# An Antibody Fv Against the Chi Subunit of DNA Polymerase III

How does a binder grip a surface that is greasy and charged at once? The target, DNA polymerase III subunit chi from Maricaulales, offers tryptophans, tyrosines and phenylalanines set among many lysines and arginines, with a few acids between them. Aromatic faces call for nonpolar partners, while basic side chains favor acids or hydrogen-bonding groups. A side chain that serves one neighbor can therefore fail the next.

Target sequence: MAELWFYHLENASVDEALPELLTKLMERGGRAVVCSQEETRLDHLDSHLWTFREESFLPHGRADAEHVEHQPIVLSDRTDNPNSASMLFCLDGADPGDVSAWDRVVVMFEASDETSLARARALWAAQKKSDIAISYWRQNEMGRWERKA

The binder is an antibody Fv, numbered sequentially along each chain, VH and VL.

Starting design, VH and VL: VH: QVQLVQSGAEVKKPGSSVKVSCKASGGTSDNGLSSWVRQAPGQGLEWMGWILPIYESENYAQKFQGRVIITADESSNTAYMELNSLKSEDTAVYYCAKAPDVYTDGLDSDFDNALDIWGQGTMVTVSS VL: DIVLTQTPLSLPVSLGDQASISCRSSQSLLHSNGNTYLHWYLQKPGQSPKLLIYKVSNRYSGVPDRFSGSGSGTDFTLKISRVEAEDLGVYFCSQQTYSYVITFGAGTKLELK

Predicted complex (target, then binder):
């Protein structure tokens, strides 16, 4: 059954939280698509995921690159699944489309981003009575994720 | 160690309103999210509602829809339940209660929504 | 809404008896994530309700092992192997399968004969 998780960032940025989540996913042998409609976000992540730690990195590629099907992490402005990923990360208010097409959809939003917050509210309202398992998480000051709903 | 401390007993006239507060204290959580449950004398528990303010999601039991307003002030860790247009059958003890804090490393969770912490209750008496 | 039906509504006992309380749901409580969010509370006279059992069978911290919960789908049971005086009060089952609503059973009063 598909899951929909809402990750509310109050004390950390997407740049800080997302690489940690992707690292844990890859350690488990998982694959992801990271979706944003903001090209500057995708450009930044493309560089950031290679350099966010001094001695480690996250292999990834853009959705339009050759051999994208071999990448464990794909950065995209769409919700296509070119690398057979189990997880979709939606940033910057990106619409996940069909949530049931994924094992898990993670909607990440920073509280200061009113557009992303408004889209998260709309998605919660649309899905809260569905068969999809929905949860809401807020990252605390210790960096742990607290389930709030 | 988290405790929920509610405001004191109130006596109200029919047609008026009551606003009960519930403050979380002594805790590791800054979560002001609480469910509200009432119990008329000699009766069972009735769930009234809860809110998720970040999503503007108001979840009220149908019986109380239109008469109950639940709010939260995260800066003071205080939740409020306001019940309008009071009737004699609204005479009850009103409780706030919350589920345990659940934590994850970001990918796994053992979610539980049982109400493990309850306020002391607030008696609201509605009489003419 | 999901209706929880408790039986019996009153359960007279002697101290040391075994007791069994039933909670039946109008629909399956199996969540899409594989959990069942069926809980049991005890309310002693003059007190707030206290959590006893969460997610069908898990004893809450400090709850004696004479309490056990079981069941699945629509049928659930709370058992007390040897009733003690401190166990007297009203027992409620509850569920929150969907995050937007909680429902309670009507309660079962455990009382001395």
């Amino acid at each position: 059954m598909a899951e929909l998780w809402f990750y509310h960032l109050e004390n950390a940025s997407v740049d800080e939280a997302l690489p940690e989540l992707l690292t844990k996913l890859m350690e488990r042998g998982g694959r992801a698509v990271v979706c944003s409609q903001e090209e500057t976000r995708l450009d930044h992540l493309d560089s950031h995921l290679w350099t966010f730690r001094e001695e480690s990195f996250l292999p990834h590629g853009r959705a339009d690159a050759e051999h994208v099907e071999h990448q464990p992490i794909v950065l995209s402005d769409r919700t296509d699944n070119p690398n057979s990923a189990s997880m979709l990360f939606c940033l910057d208010g990106a619409d996940p489309g069909d949530v049931s097409a994924w094992d898990r959809v993670v909607v990440m939003f920073e509280a200061s981003d009113e557009t992303s917050l408004a889209r998260a509210r709309a998605l919660w309202a649309a899905q809260k009575k569905s068969d999809i398992a929905i949860s809401y998480w807020r990252q605390n000051e210790m960096g742990r994720w607290e389930r709030k709903a | 160690q988290v405790q929920l401390v509610q405001s004191g007993a109130e006596v109200k006239k029919p047609g008026s309103s009551v606003k009960v507060s519930c403050k979380a204290s002594g805790g590791t959580s800054d979560n002001g999210l609480s469910s509200w449950v009432r119990q008329a004398p000699g009766q069972g528990l009735e769930w009234m509602g809860w809110i998720l303010p970040i999503y503007e999601s108001e979840n009220y039991a149908q019986k109380f829809q239109g008469r109950v307003i639940i709010t939260a002030d995260e800066s003071s860790n205080t939740a409020y339940m306001e019940l309008n247009s009071l009737k004699s059958e609204d005479t009850a003890v009103y409780y706030c209660a919350k589920a345990p804090d659940v934590y994850t490393d970001g990918l796994d969770s053992d979610f539980d929504n049982a109400l493990d912490i309850w306020g002391q209750g607030t008696m609201v008496t509605v009489s003419s | 809404d999901i209706v929880l039906t408790q039986t019996p509504l009153s359960l007279p006992v002697s101290l040391g008896d075994q007791a069994s309380i039933s909670c039946r749901s109008s629909q399956s409580l199996l969540h899409s994530n594989g959990n069942t969010y069926l809980h049991w509370y005890l309310q002693k006279p003059g007190q707030s309700p206290k959590l006893l059992i969460y997610k069908v069978s898990n004893r809450y911290s400090g709850v004696p092992d004479r309490f056990s919960g079981s069941g699945s789908g629509t049928d659930f049971t709370l058992k007390i192997s040897r009733v003690e005086a401190e166990d007297l009060g009203v027992y409620f089952c509850s569920q929150q399968t969907y995050s937007y609503v909680i429902t309670f059973g009507a309660g079962t009063k455990l009382e001395l004969k």

Predicted structures supply every pose here, and the verdicts on binding come from scoring those modelled interfaces, not from measurement.

## VH L107W/VL Y100S

The starting design has no pose the model trusts, so the old contacts of L107 (CDR-H3) and Y100 (CDR-L3) are unknown. What happens when a larger aromatic replaces the leucine and a small polar serine replaces the tyrosine?

Result: the modelled interface deteriorates, and the starting design remains the current lead. The new pose is not reliable either, so no contact explains the drop.

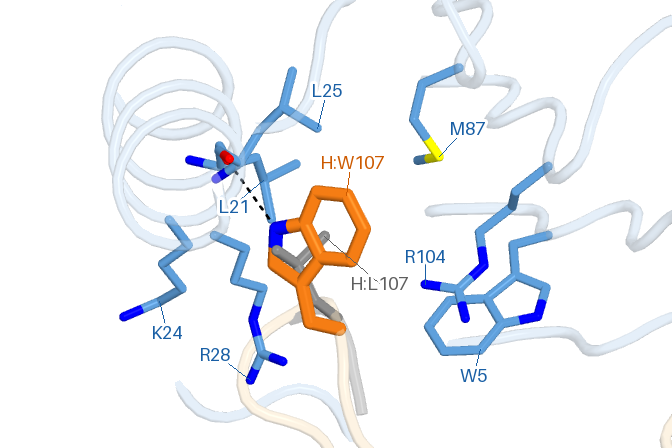
VH L107W, with the old side chain in gray, the new one in orange and target residues including L25, R28 and M87 in blue. Dashes in these pictures mark polar contacts in a single prediction; a bond that most other predictions lack is treated as absent in the text.

## VH D101E/VL Y98N

Both positions lie in the third CDR loops, and their old contacts are again unknown. Does it matter if an acid gains one carbon of reach while a VL tyrosine becomes asparagine?

Result: the modelled interface improves, and this design becomes the current lead. A trusted pose now appears. E101 forms a salt bridge with target K148, though it also sits near the like charge of E146. N98 has no lasting contact with the target. The salt bridge may help, but the two substitutions are not separated.

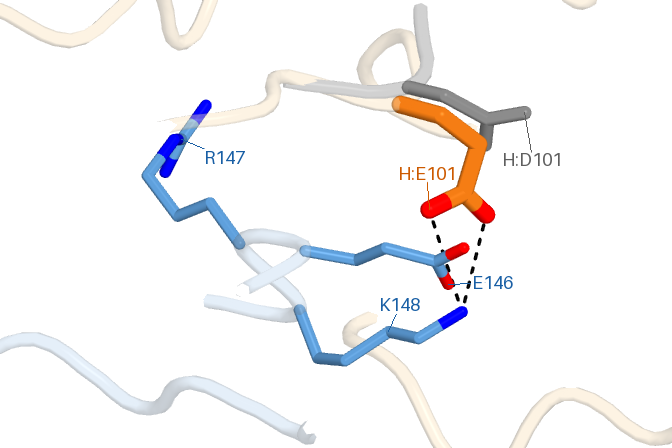
VH D101E beside target residues E146, R147 and K148.

## VH I54F/VH S57I

In CDR-H2, I54 packs against target H8, L117 and Y136, and its backbone hydrogen-bonds to R121. S57 hydrogen-bonds to K128. Can a bulkier aromatic and a greasy isoleucine do better?

Result: no, the modelled interface deteriorates and the lead is unchanged. F54 keeps only H8, while I57 trades its hydrogen bond for packing on R121 and W124. A likely reason is that the new packing does not repay the contacts lost around I54.

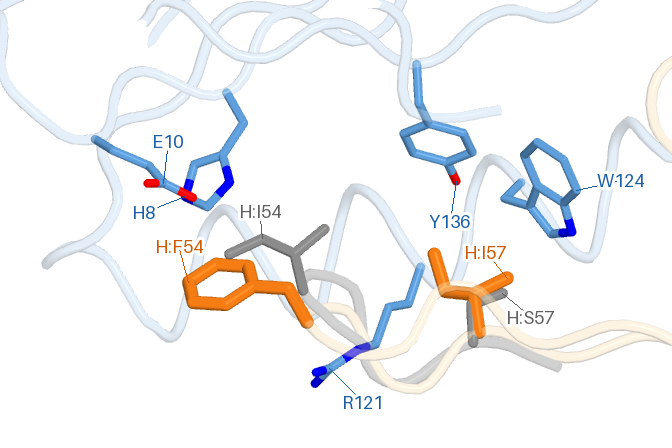
VH I54F and S57I, the old binder laid onto the new pose, near target residues H8, R121, W124 and Y136.

## VH Y55F

Y55, also in CDR-H2, packs on target F6, A120, R121, W124 and Y136. This substitution comes alone and removes just one hydroxyl. Is that group useful here?

Result: the modelled interface improves by a large margin, and F55 enters the current lead. It keeps all five contacts and adds F109. Since nothing else changes, the gain belongs to this substitution, probably because a fully nonpolar ring suits such an aromatic-rich patch.

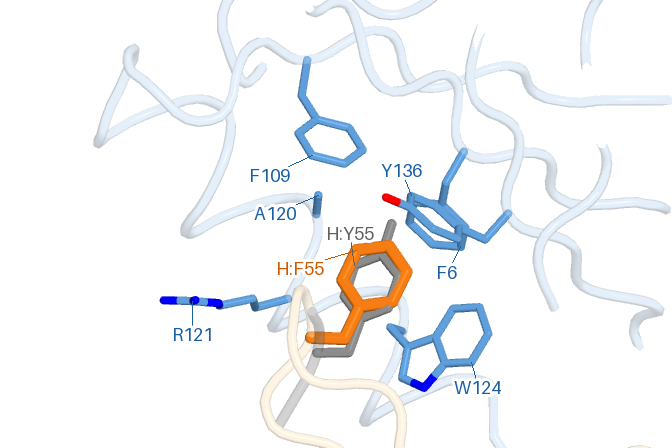
VH Y55F among target residues F6, F109, A120, R121, W124 and Y136.

## VH P100V/VH F111V/VH L115I/VL S99N

Of these four CDR-H3 and CDR-L3 positions, only F111 has a steady contact with the target, packing on R147. What can a smaller side chain there, and an amide in VL, offer?

Result: the modelled interface improves, and all four substitutions are carried forward. V111 packs on W137 as well as R147, and the N99 side chain hydrogen-bonds to the backbone of I134. V100 and I115 still touch nothing steadily. The new polar contact from N99 is a plausible contributor, but credit cannot be divided.

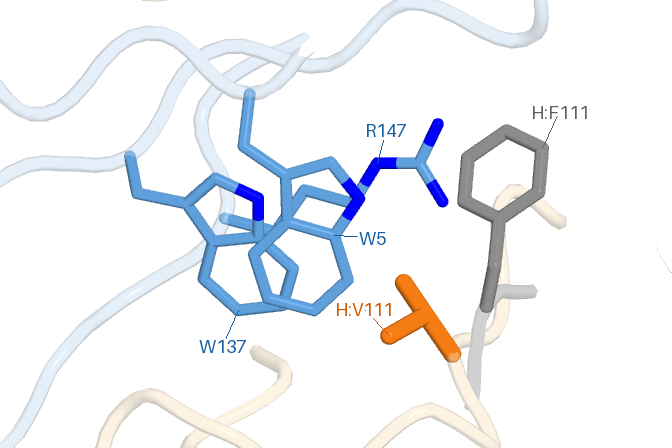
VH F111V near target residues W5, W137 and R147.

## VH L52G/VH F55Y

L52 packs on target W124, Y136 and A149, and F55 covers its six-residue patch. What if the leucine side chain vanishes while the hydroxyl returns at 55?

Result: the modelled interface deteriorates severely, and the lead stands. The model no longer finds a dependable pose. Y55 supported one in an earlier lead, so losing the nonpolar leucine may matter more, though this pairing cannot prove it.

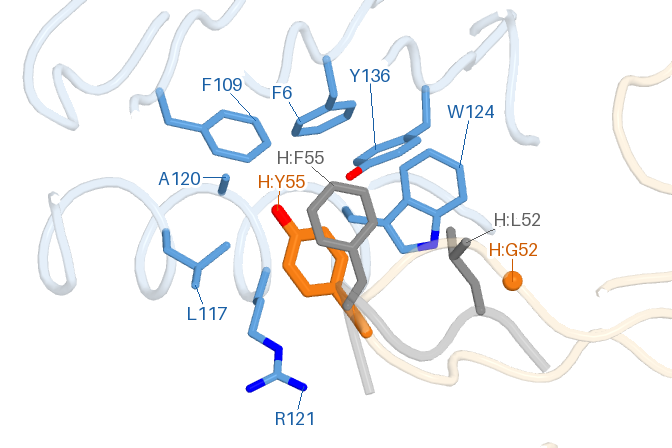
VH L52G and F55Y near target residues F6, F109, L117, W124 and Y136.

## VH I54N/VH N113Q/VL G34F/VL N99F

I54 holds its packing on H8, L117 and Y136. N113 only grazes R147, G34 has no steady contact, and N99 hydrogen-bonds to the backbone of I134. Can the site absorb four changes at once?

Result: a steep fall. The modelled interface deteriorates far below the current lead, which is kept, and the pose is lost. Polar N54 is poorly suited to nonpolar packing, and F99 cannot offer the amide's hydrogen bond; either could contribute.

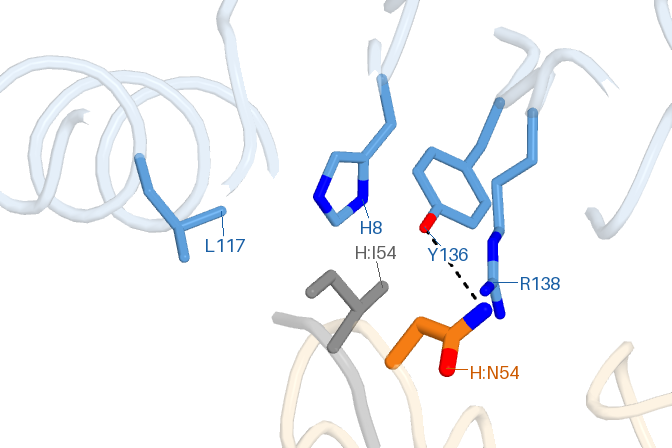
VH I54N near target residues H8, L117, Y136 and R138.

## VH I54L/VH V111I

Here the changes are gentle: leucine for I54, with the contacts just described, and isoleucine for V111, which packs on W137 and R147. Does shape matter when polarity stays the same?

Result: the modelled interface deteriorates, so neither substitution is kept. Yet L54 retains every old contact and adds F109, while I111 exchanges W137 for W5. The contacts do not explain the lower ranking.

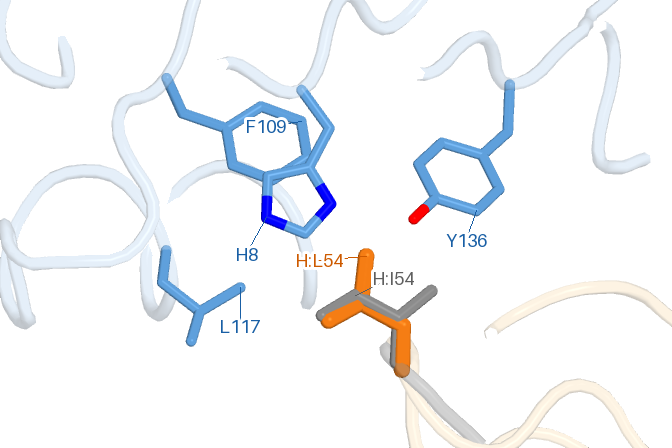
VH I54L near target residues H8, F109, L117 and Y136.

## VH T28A/VH D105S/VL N33D/VL N99Y

T28 and N33 make only fleeting contacts. D105, in CDR-H3, packs on target K24, hydrogen-bonds to it through its backbone, and forms a salt bridge with R28. N99 still reaches the backbone of I134. Could a tyrosine at 99 make up for a lost acid at 105?

Result: apparently not, since the modelled interface deteriorates and the lead stays put. Y99 does gain packing and a hydrogen bond with R147, but S105 barely meets K24 and W145. Losing a negative charge beside basic residues is a likely cost, though four changes are entangled.

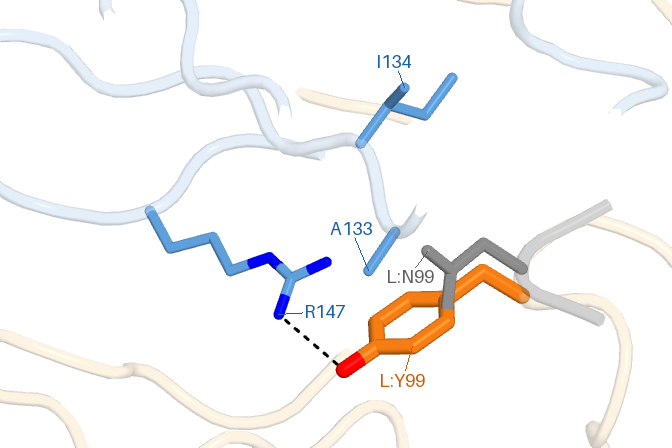
VL N99Y near target residues A133, I134 and R147.

## VH F55S/VL N99D

F55 still packs on F6, F109, A120, R121, W124 and Y136, and N99 keeps its hydrogen bond. What remains if the ring gives way to a small polar group and the amide to an acid?

Result: very little. The modelled interface deteriorates drastically, no trustworthy pose survives, and the lead is retained. Serine cannot replace the nonpolar bulk of phenylalanine, which probably contributes, but D99 changes at the same time.

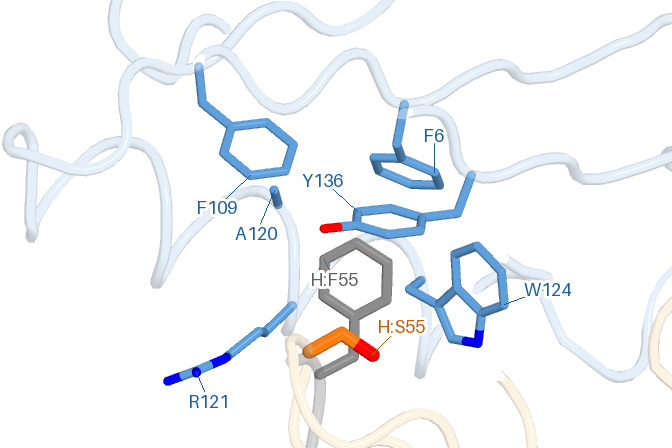
VH F55S near target residues F6, F109, A120, R121, W124 and Y136.

## VH V111I/VL Y60Q

V111I returns, now without I54L. V111 packs on W137 and R147; Y60, in CDR-L2, has no steady contact. Will the isoleucine fare differently in this company?

Result: it does. The modelled interface improves, and both substitutions join the current lead. I111 packs on W137 but no longer on R147, and Q60 remains without steady contact. A larger nonpolar side chain suits a tryptophan, yet the contact list does not grow, so the gain is only partly explained.

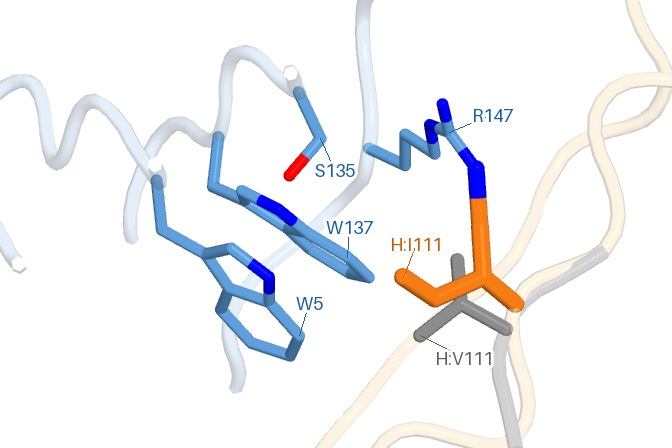
VH V111I near target residues W5, S135, W137 and R147.

## VH F55M/VH E56Y

F55 has its familiar six partners, and neighboring E56 both packs on R121 and forms a salt bridge with it. Can a flexible nonpolar chain replace the ring, and a tyrosine the acid?

Result: the modelled interface holds about level, and the current lead is kept. M55 loses only F109; Y56 still packs on R121 but gives up the salt bridge. Methionine is also nonpolar, which may explain why the patch tolerates it.

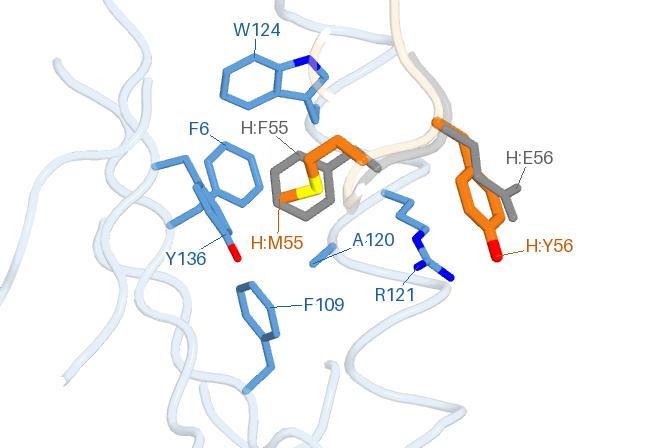
VH F55M and E56Y near target residues F6, F109, R121, W124 and Y136.

## VH W50V/VL S32W

W50, in CDR-H2, brushes W124 and K128; S32, in CDR-L1, brushes M1 and D131. What follows from moving the tryptophan, in effect, from one chain to the other?

Result: the modelled interface deteriorates by a wide margin, and the lead does not change. W32 packs on M1, A2 and E3, but V50 has no steady contact, and N99 loses its hydrogen bond to the I132 backbone and its packing on I134. New contacts at one edge seem not to offset losses elsewhere.

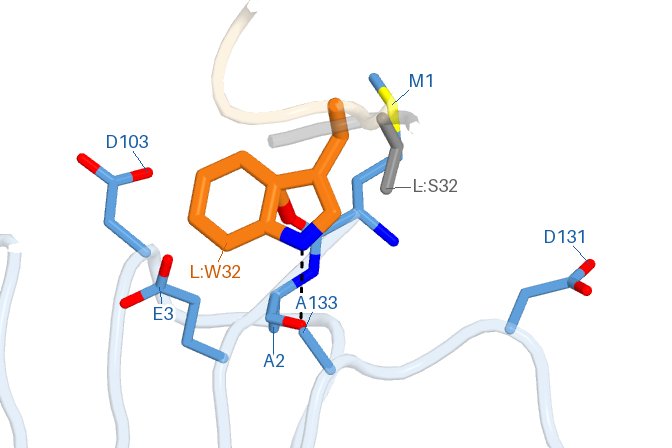
VL S32W near target residues M1, A2, E3, D131 and A133.

## VH L107D/VL N33Y

L107 now has a clear role: it packs on K24, L25, R28 and M87, and its backbone hydrogen-bonds to R104. N33 touches M1, E3 and A133 lightly. With so much positive charge nearby, would an acid at 107 serve better?

Result: the modelled interface deteriorates, and the current lead survives. D107 only grazes R28 and R104, while Y33 packs on M1, A2 and E3. Aspartate probably cannot replace leucine's nonpolar packing on L25 and M87, though the VL change clouds the verdict.

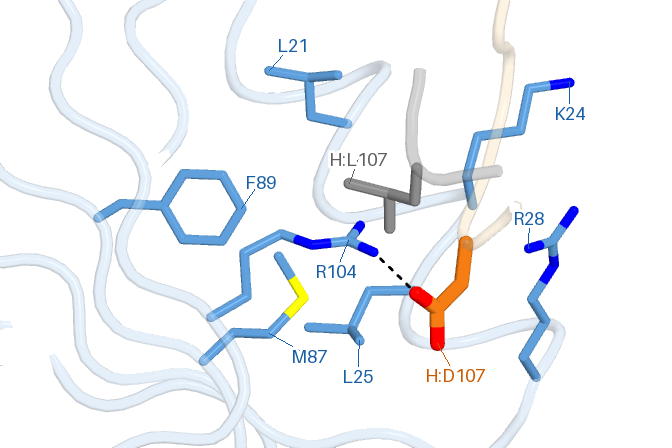
VH L107D near target residues K24, L25, R28, M87 and R104.

## The best design, and what this target wants

The overall best is the design that brought in VH V111I/VL Y60Q. It also carries VH Y55F/D101E/P100V/L115I and VL Y98N/S99N, and its modelled interface is far better than that of the start.

Final design, VH and VL: VH: QVQLVQSGAEVKKPGSSVKVSCKASGGTSDNGLSSWVRQAPGQGLEWMGWILPIFESENYAQKFQGRVIITADESSNTAYMELNSLKSEDTAVYYCAKAVEVYTDGLDSDIDNAIDIWGQGTMVTVSS VL: DIVLTQTPLSLPVSLGDQASISCRSSQSLLHSNGNTYLHWYLQKPGQSPKLLIYKVSNRQSGVPDRFSGSGSGTDFTLKISRVEAEDLGVYFCSQQTNNYVITFGAGTKLELK

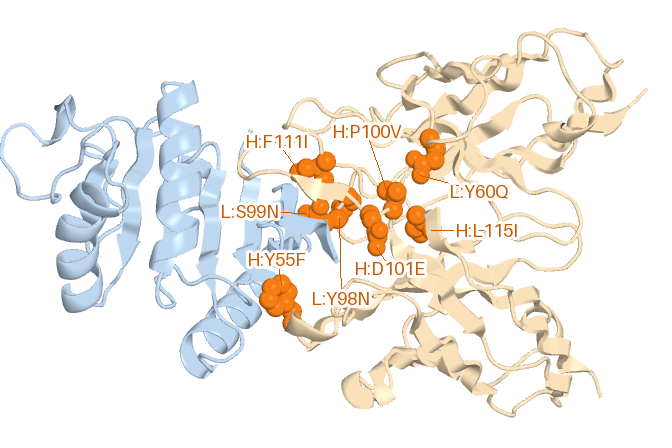
The whole final complex, with the target in pale blue, the binder in pale orange and side chains that differ from the start as orange spheres.

What, then, do the predictions favor? First, a nonpolar side chain at VH 55, facing F6, F109, A120, W124 and Y136. Phenylalanine clearly beats tyrosine there; methionine holds level alongside E56Y, and serine appears only in a design that collapses. Around it, L52 and I54 supply more nonpolar packing. No replacement tried at either position helps, though each came with partners.

In CDR-H3, the predictions favor leucine at 107, where designs with tryptophan or aspartate both rank lower, and a modest aliphatic residue at 111 against W137. Acids look useful where they meet basic residues: D105 near K24 and R28, and E101 near K148, despite E146 close by. E56 pairs with R121, but the level result with tyrosine suggests that this salt bridge is not essential.

On VL, asparagine at 99 is the favored choice, its side chain reaching the target's backbone; designs with phenylalanine, tyrosine or aspartate there all rank lower, always with other changes. The main things to avoid are polar replacements within the nonpolar CDR-H2 patch, and trading central contacts for new ones at the VL edge.